# Nanobody substitutions against interleukin-27 subunit beta

The target is the fibronectin type-III domain of human interleukin-27 subunit beta.

Target sequence: PPAALTLPRVQCRASRYPIAVDCSWTLPPAPNSTSPVSFIATYRLGMAARGHSWPCLQQTPTSTSCTITDVQLFSMAPYVLNVTAVHPWGSSSSFVPFITEHIIKPD

Starting nanobody binder, numbered sequentially: QVQLQESGGGLVQPGGSLRLSCAASGDTSNIYYVGWYRQAPGHQRELVAVKFSDGTTFYTESVKGRFTISRDNARKMVYLQMNSLKPEDTAVYYCNAGKEYYGGGDFDIYQYWGQGTQVTVSS

Computed backbone of the complex, before any changes:
Amino acid sequence: PPAALTLPRVQCRASRYPIAVDCSWTLPPAPNSTSPVSFIATYRLGMAARGHSWPCLQQTPTSTSCTITDVQLFSMAPYVLNVTAVHPWGSSSSFVPFITEHIIKPD
Amino acid sequence: QVQLQESGGGLVQPGGSLRLSCAASGDTSNIYYVGWYRQAPGHQRELVAVKFSDGTTFYTESVKGRFTISRDNARKMVYLQMNSLKPEDTAVYYCNAGKEYYGGGDFDIYQYWGQGTQVTVSS
Repeated sequence: PPAALTLPRVQCRASRYPIAVDCSWTLPPAPNSTSPVSFIATYRLGMAARGHSWPCLQQTPTSTSCTITDVQLFSMAPYVLNVTAVHPWGSSSSFVPFITEHIIKPD
Repeated sequence: QVQLQESGGGLVQPGGSLRLSCAASGDTSNIYYVGWYRQAPGHQRELVAVKFSDGTTFYTESVKGRFTISRDNARKMVYLQMNSLKPEDTAVYYCNAGKEYYGGGDFDIYQYWGQGTQVTVSS
């Protein structure tokens, strides 16, 4: 069905000690639905359309945050976080590209 | 607030070219990245090209060498030049920008999306 679904609004913050990327999101309200919304948060290294994705660790499927703890420096590829809001009748996804060195600021 | 509006989609033969345009309006300061995504019927939206504020640029493998993203900051425009088009490129294409917000040592990205423009590649 055509979805008037809103997209998750995602923000990510990087820390140096311990090194990690913490992301959180809100889902703007829209439909008159009582159905629960769950989220699937994953990430990839690079722009590959297919390939390996890893979970961005959530405590529960309804959590609105996740953590990437196995952060690796990479030379030529961005991280691309995918946050998908899952409804019984459809889903909406936000893709957030970022380069770790851009979001981990030196002093 | 940033508003994005795509244009330039249409019907094109395999092997042809199209140039998509995305006009940005509103407060376009602190844009961290601009990008193009596409979504074919029955498929998830996929990231096709991204250009970061430092100029670094990435493409998904299936379009590398055929598509070129560019940005004209003076005109507040983002472009996607699509060459050597294939039927597999048929999709709705969306312009996307991420605006950075920095405070207290945090780095936040807030996303904006256009409404999409249809590209159809068929003989």

All structures and binding effects described here are computed predictions, not laboratory measurements.

## Design 1: p.Asp54Gly, p.Asp106Asn

Binder Asp54 in CDR2 hydrogen-bonds to target His102, and Asp106 in CDR3 forms a salt bridge with target Arg13. What happens when both charges go?

Result: The modelled interaction gets weaker, so the starting sequence remains the incumbent. Gly54 has no stable contact, and Asn106 merely rests against target Arg13. Losing polar bonds without compensation probably explains this.

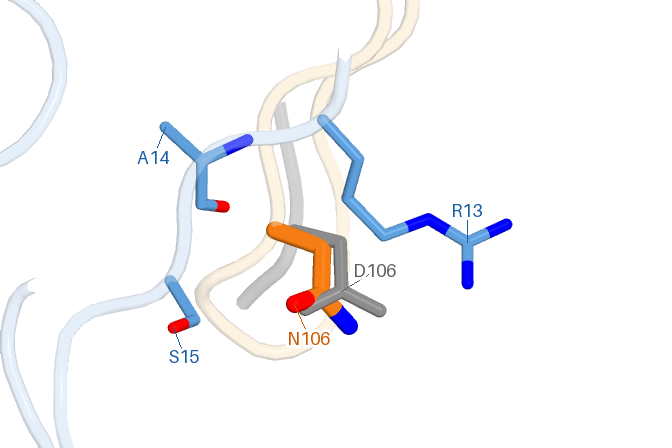
Substitution p.Asp106Asn by target Arg13, with the old binder overlaid on the new pose (old side chain gray, new orange, target blue). In every panel, a dashed line is a polar contact in that particular model; a bond that most other predictions lack is treated as absent in the text.

## Design 2: p.Asp54Ser, p.Asp106Trp

What if the same aspartates, partners of target His102 and Arg13, become serine and tryptophan?

Result: The calculation favors this pair, which becomes the incumbent. Ser54 only grazes target His102, while Trp106 spreads over target Arg13, Ala14, Ser15 and Asp22. Its broad ring plausibly outweighs the lost salt bridge.

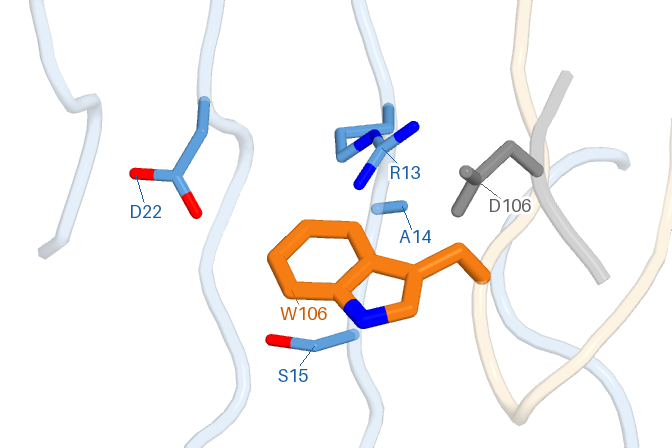
Substitution p.Asp106Trp with target Arg13, Ala14, Ser15 and Asp22.

## Design 3: p.Tyr32Phe, p.Phe58Trp, p.Tyr102Trp, p.Asp108Tyr

Binder Tyr32 in CDR1 hydrogen-bonds to target Ile99 and His102, and Phe58 in CDR2 covers target Met47 and Pro78. In CDR3, Tyr102 touches target Lys105 and Asp108 pairs with target Arg13. How do new aromatics fare?

Result: They are strongly disfavored by the calculation. No reliable binding arrangement emerges, so lost polar bonds and crowding are only possible explanations.

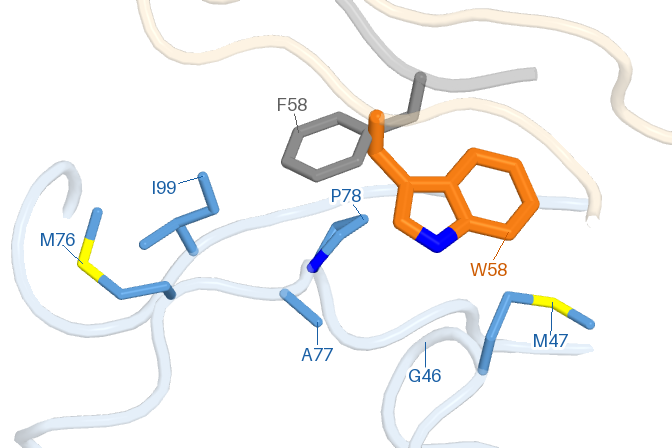
Substitution p.Phe58Trp with target Met47, Ala77, Pro78 and Ile99.

## Design 4: p.Tyr33Lys, p.Phe52Val, p.Asp108Trp, p.Gln111Phe

Binder Tyr33 (CDR1) and Phe52 (CDR2) share target Pro97, Asp108 pairs with target Arg13, and Gln111 (CDR3) hydrogen-bonds to the target's Phe95 backbone. What follows from replacing all four?

Result: The modelled interaction gets much weaker, and the binder's placement is uncertain. Stripping aromatic cover from the proline may contribute.

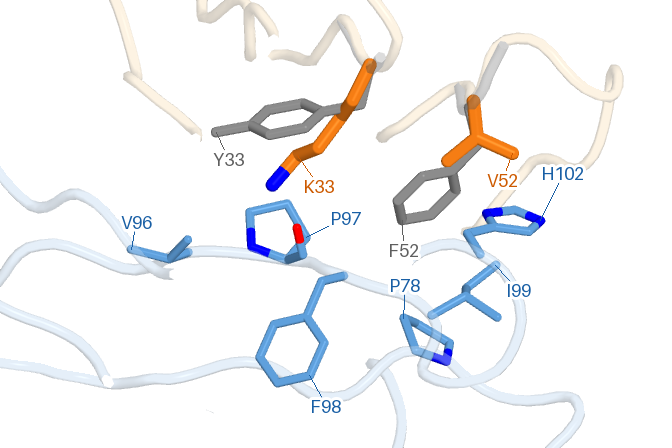
Substitutions p.Phe52Val and p.Tyr33Lys, overlaid on the earlier pose, near target Pro78 and Pro97.

## Design 5: p.Tyr33Trp, p.Phe52Trp, p.Gly105Val, p.Trp106His

Binder Tyr33 and Phe52 meet target Pro97, while Gly105 brushes target Ala14, part of the patch under binder Trp106. What if the first three grow and the last shrinks?

Result: The calculation heavily disfavors the combination and yields no dependable structure. Larger rings may crowd the proline, but no single substitution can be blamed.

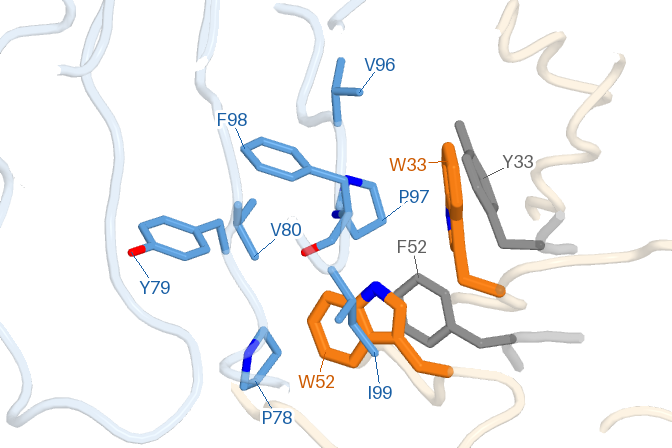
Substitutions p.Phe52Trp and p.Tyr33Trp with target Pro78, Pro97 and Phe98.

## Design 6: p.Tyr32Arg, p.Tyr33Trp, p.Val50Ile, p.Tyr102Met

Binder Tyr32, Tyr33, Val50 (CDR2) and Tyr102 touch target His102, Pro97, Met47 and Lys105, respectively. How does this set compare with the incumbent?

Result: A far weaker modelled interaction follows. The geometry is too uncertain for contacts to explain why.

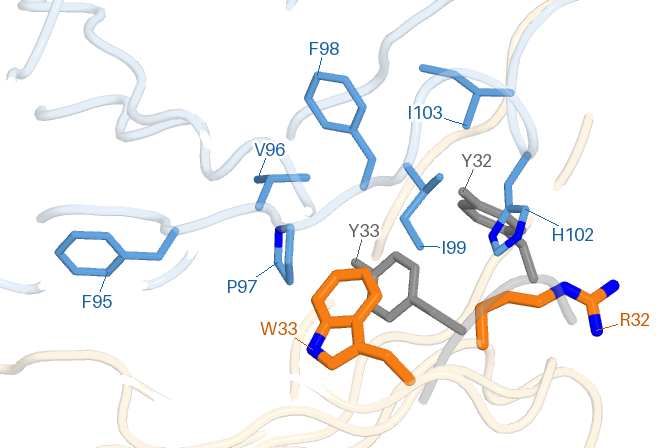
Substitutions p.Tyr32Arg and p.Tyr33Trp with target Pro97, Phe98 and His102.

## Design 7: p.Trp106Tyr, p.Phe107Ser, p.Gln111Pro

In CDR3, Trp106 covers the target's Arg13 patch, Phe107 lies against target Ile103 and Lys105, and Gln111 bonds to target Phe95. What do smaller residues do?

Result: The modelled interaction weakens sharply. Tyr106 hydrogen-bonds to target Arg13 but covers less surface, while Ser107 and Pro111 hardly reach the target. Reduced packing is a likely cause, and proline cannot donate glutamine's hydrogen bond.

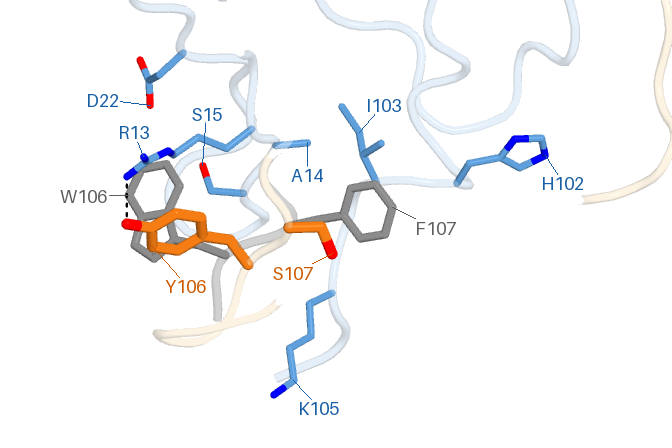
Substitutions p.Trp106Tyr and p.Phe107Ser with target Arg13, Ile103 and Lys105.

## Design 8: p.Val50Leu, p.Phe107Leu, p.Tyr110Asp

Binder Val50 touches target Met47 and Pro97, Phe107 bonds through its backbone to target Ala14, and Tyr110 (CDR3) leans on target Gln11. Which way does this design go?

Result: It is disfavored by the calculation. Leu50 adds target Pro78 and Asp110 hydrogen-bonds to target Gln11, but Leu107 retains only target Ile103. Losses there and elsewhere seem to outweigh the gains.

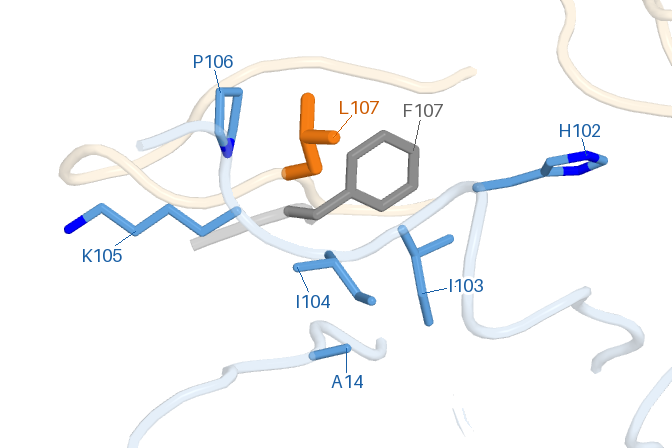
Substitution p.Phe107Leu with target Ala14, Ile103 and Lys105.

## Design 9: p.Thr28Ile, p.Trp106Asp

Binder Thr28 in CDR1 has no lasting contact, whereas Trp106 spans target Arg13 to Ser15 and Asp22. What comes of isoleucine alongside the original aspartate?

Result: The modelled interaction gets much weaker. Asp106 only skims target Gln11 and Arg13, and binder Asp108 loses its salt bridge. Since Ile28 also lacks contacts, removing tryptophan is the likelier cause.

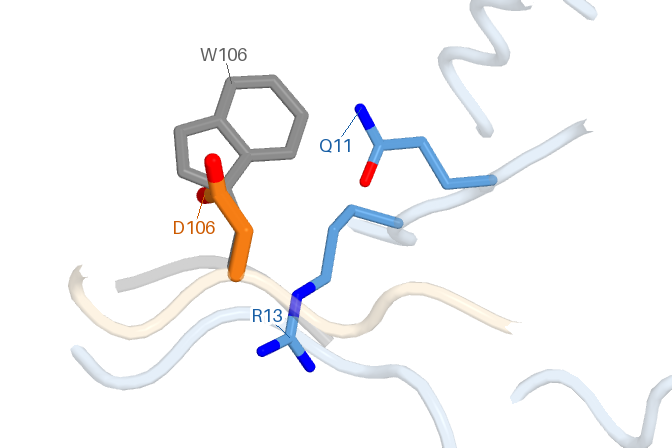
Substitution p.Trp106Asp near target Gln11 and Arg13, with the old binder overlaid on the new pose.

## Design 10: p.Tyr32His, p.Phe107Leu

Binder Tyr32 engages target Phe98, Ile99 and His102, and Phe107 meets target Ala14, Ile103 and Lys105. How do histidine and leucine compare?

Result: The pair is strongly disfavored by the calculation, with no trustworthy placement. Leu107 accompanies a milder setback in design 8, which casts suspicion on His32 without isolating it.

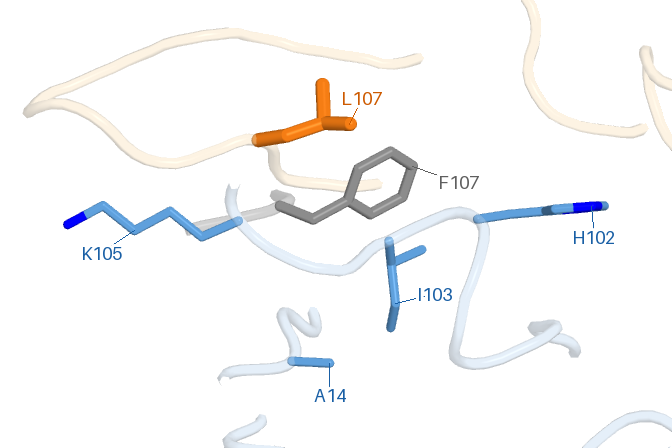
Substitution p.Phe107Leu beside target Ala14, His102, Ile103 and Lys105.

## Design 11: p.Thr28Ile, p.Phe107Trp, p.Asp108Glu

Binder Thr28 lacks a partner, Phe107 rests on target Ile103 and Lys105, and Asp108 pairs with target Arg13. What happens when each grows?

Result: The modelled interaction gets stronger, making this the incumbent. Trp107 forms a backbone hydrogen bond with target Cys12 and nestles against target Val96, Phe98 and Ile103. Glu108 trades the salt bridge for contact with target Gln11, and Ile28 stays unengaged. The larger ring's hydrophobic packing probably drives the gain.

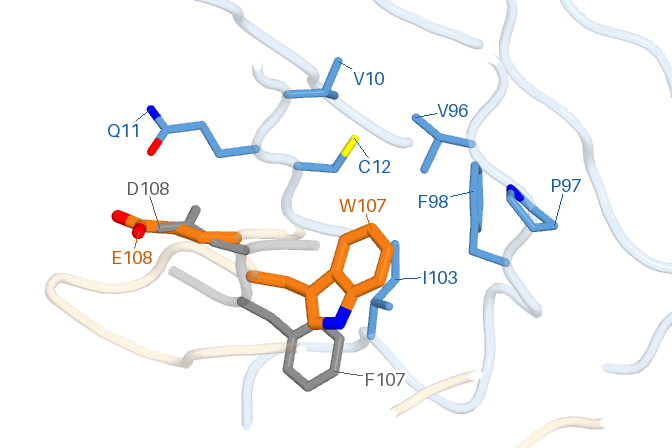
Substitutions p.Phe107Trp and p.Asp108Glu near target Gln11, Cys12 and Phe98, with the old binder overlaid on the new pose.

## Design 12: p.Tyr32Glu, p.Phe58Ile, p.Ile109Leu

Binder Tyr32 bonds to target Ile99 and His102, Phe58 covers target Met47, Met76 to Pro78 and Ile99, and Ile109 (CDR3) meets target Val10 and Val96. How do the replacements fare?

Result: The calculation disfavors them by a wide margin. Glu32 keeps only target His102, Ile58 only target Met47 and Pro78, and Leu109's backbone bond shifts from target Val10 to Cys12. Thinner nonpolar packing may be responsible.

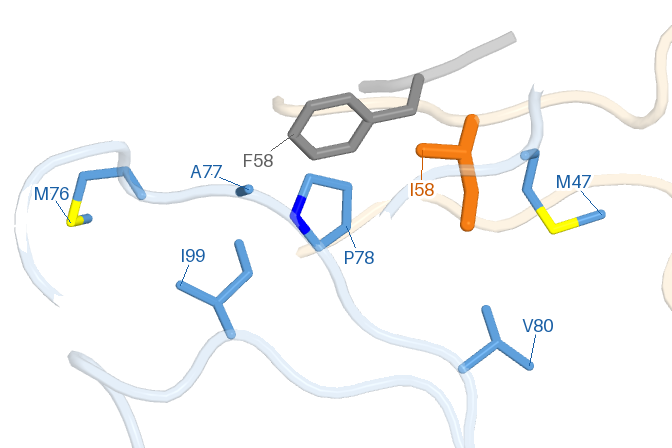
Substitution p.Phe58Ile with target Met47, Met76, Ala77 and Pro78.

## Design 13: p.Thr57Ala, p.Gly103Arg

Neither binder Thr57 (CDR2) nor Gly103 (CDR3) consistently touches the target. Does changing them matter?

Result: The modelled interaction gets weaker. Neither replacement engages the target, so contacts offer no explanation, although losing glycine could restrict the loop.

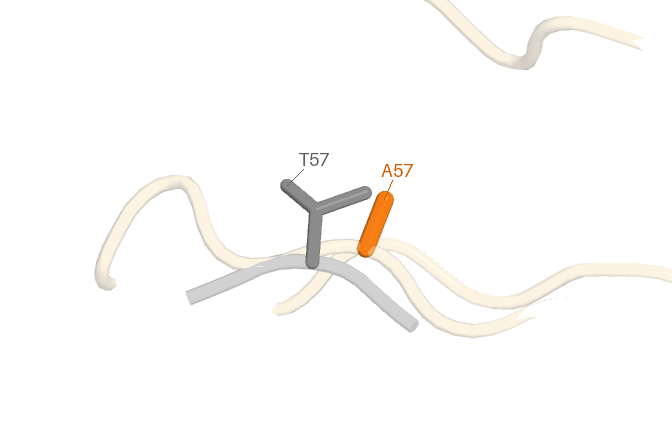
Substitution p.Thr57Ala, with no target residue near enough to draw.

## Design 14: p.Tyr32Val, p.Val50Leu, p.Ser54Arg

Binder Tyr32 bonds to target Ile99 and His102, Val50 touches target Met47, and Ser54 grazes target His102. What does redistributing their bulk do?

Result: This design is heavily disfavored by the calculation. Arg54 hydrogen-bonds to target His102 and Leu50 moves to target Pro78 and Pro97, but Val32 disengages. The new contacts apparently cannot replace tyrosine's.

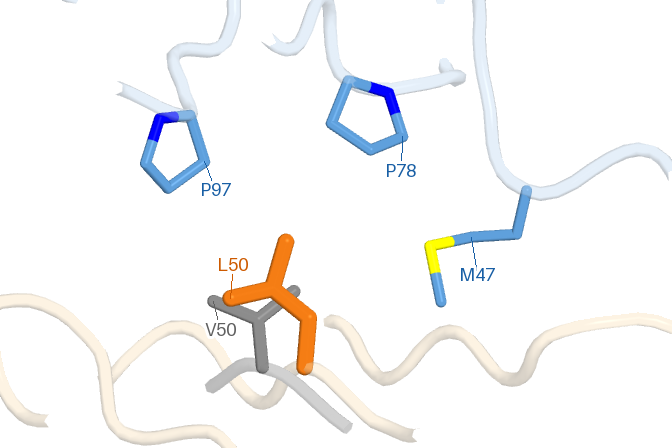
Substitution p.Val50Leu with target Met47, Pro78 and Pro97.

## Design 15: p.Ser54Gly, p.Thr57Ala, p.Gly98Ala, p.Glu100Leu

Binder Ser54 brushes target His102, while binder Thr57 and CDR3's Gly98 and Glu100 have no stable partners. What is the effect of replacing them together?

Result: A stronger modelled interaction makes this the incumbent. Of the four, only Leu100 reaches the target, lightly, at His102 and Ile103. Elsewhere, binder Tyr102 gains target Pro106 and Trp106 gains target Asp22, while other contacts lapse. The benefit may be indirect, through loop shape, but the contacts do not settle it.

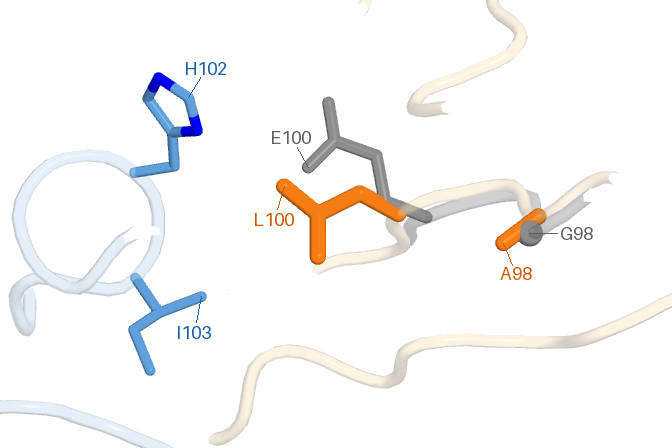
Substitutions p.Glu100Leu and p.Gly98Ala with target His102 and Ile103.

## Design 16: p.Tyr32Gln, p.Phe58Met

Binder Tyr32 bonds to target Ile99 and His102, and Phe58 covers target Met47 and Met76 to Pro78. How do flexible chains compare with these rings?

Result: The calculation disfavors them. Gln32 keeps target His102 but loses Ile99, while Met58 touches target Gly46, Met47 and Pro78 but misses Met76 and Ala77. The rings probably span these sites better.

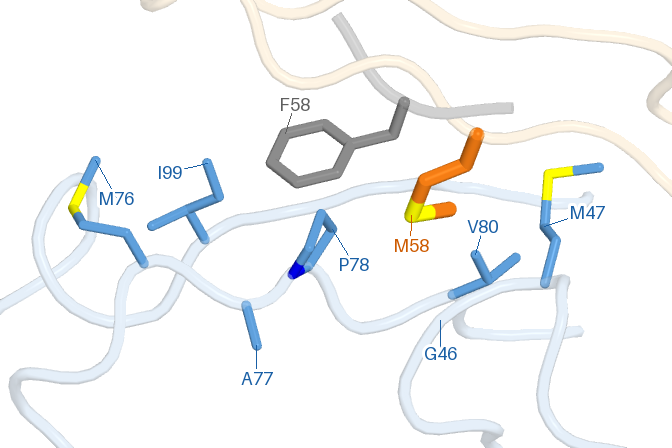
Substitution p.Phe58Met with target Gly46, Met47, Met76 and Pro78.

## What this target wants

Design 15 is the overall best, with a predicted interaction far stronger than the starting binder's. It carries p.Thr28Ile, p.Asp54Gly, p.Thr57Ala, p.Gly98Ala, p.Glu100Leu, p.Asp106Trp, p.Phe107Trp and p.Asp108Glu.

Final sequence: QVQLQESGGGLVQPGGSLRLSCAASGDISNIYYVGWYRQAPGHQRELVAVKFSGGTAFYTESVKGRFTISRDNARKMVYLQMNSLKPEDTAVYYCNAAKLYYGGGWWEIYQYWGQGTQVTVSS

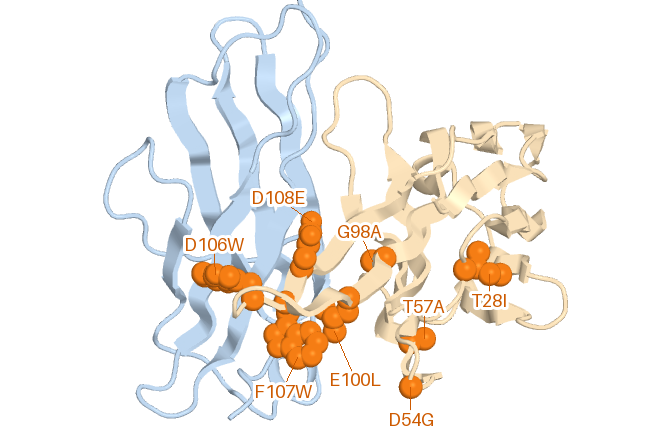
The final complex, target pale blue and binder pale orange, with side chains that differ from the start as orange spheres.

The predictions favor large aromatics in CDR3: Trp106 across target Gln11 to Arg13 and Asp22 to Ser24, and Trp107 against target Ile103. The backbones of binder Trp107 and Ile109 pair with the target strand at Cys12 and Val10, while binder Glu108 forms a salt bridge with target Arg9.

They also favor keeping binder Tyr32 for its hydrogen bonds to target Ile99 and His102, and binder Tyr33, Leu47, Val50, Phe52 and Phe58 over the target's nonpolar Met47, Pro78 and Pro97 surface. Binder Tyr37 and Gln111 supply hydrogen bonds to the target's Phe95 backbone.

The calculation disfavors every design that replaces binder Tyr32, Tyr33, Val50, Phe52 or Phe58, or shrinks the aromatics at 106 or 107. Because the substitutions come in groups, these preferences for individual positions remain inferences.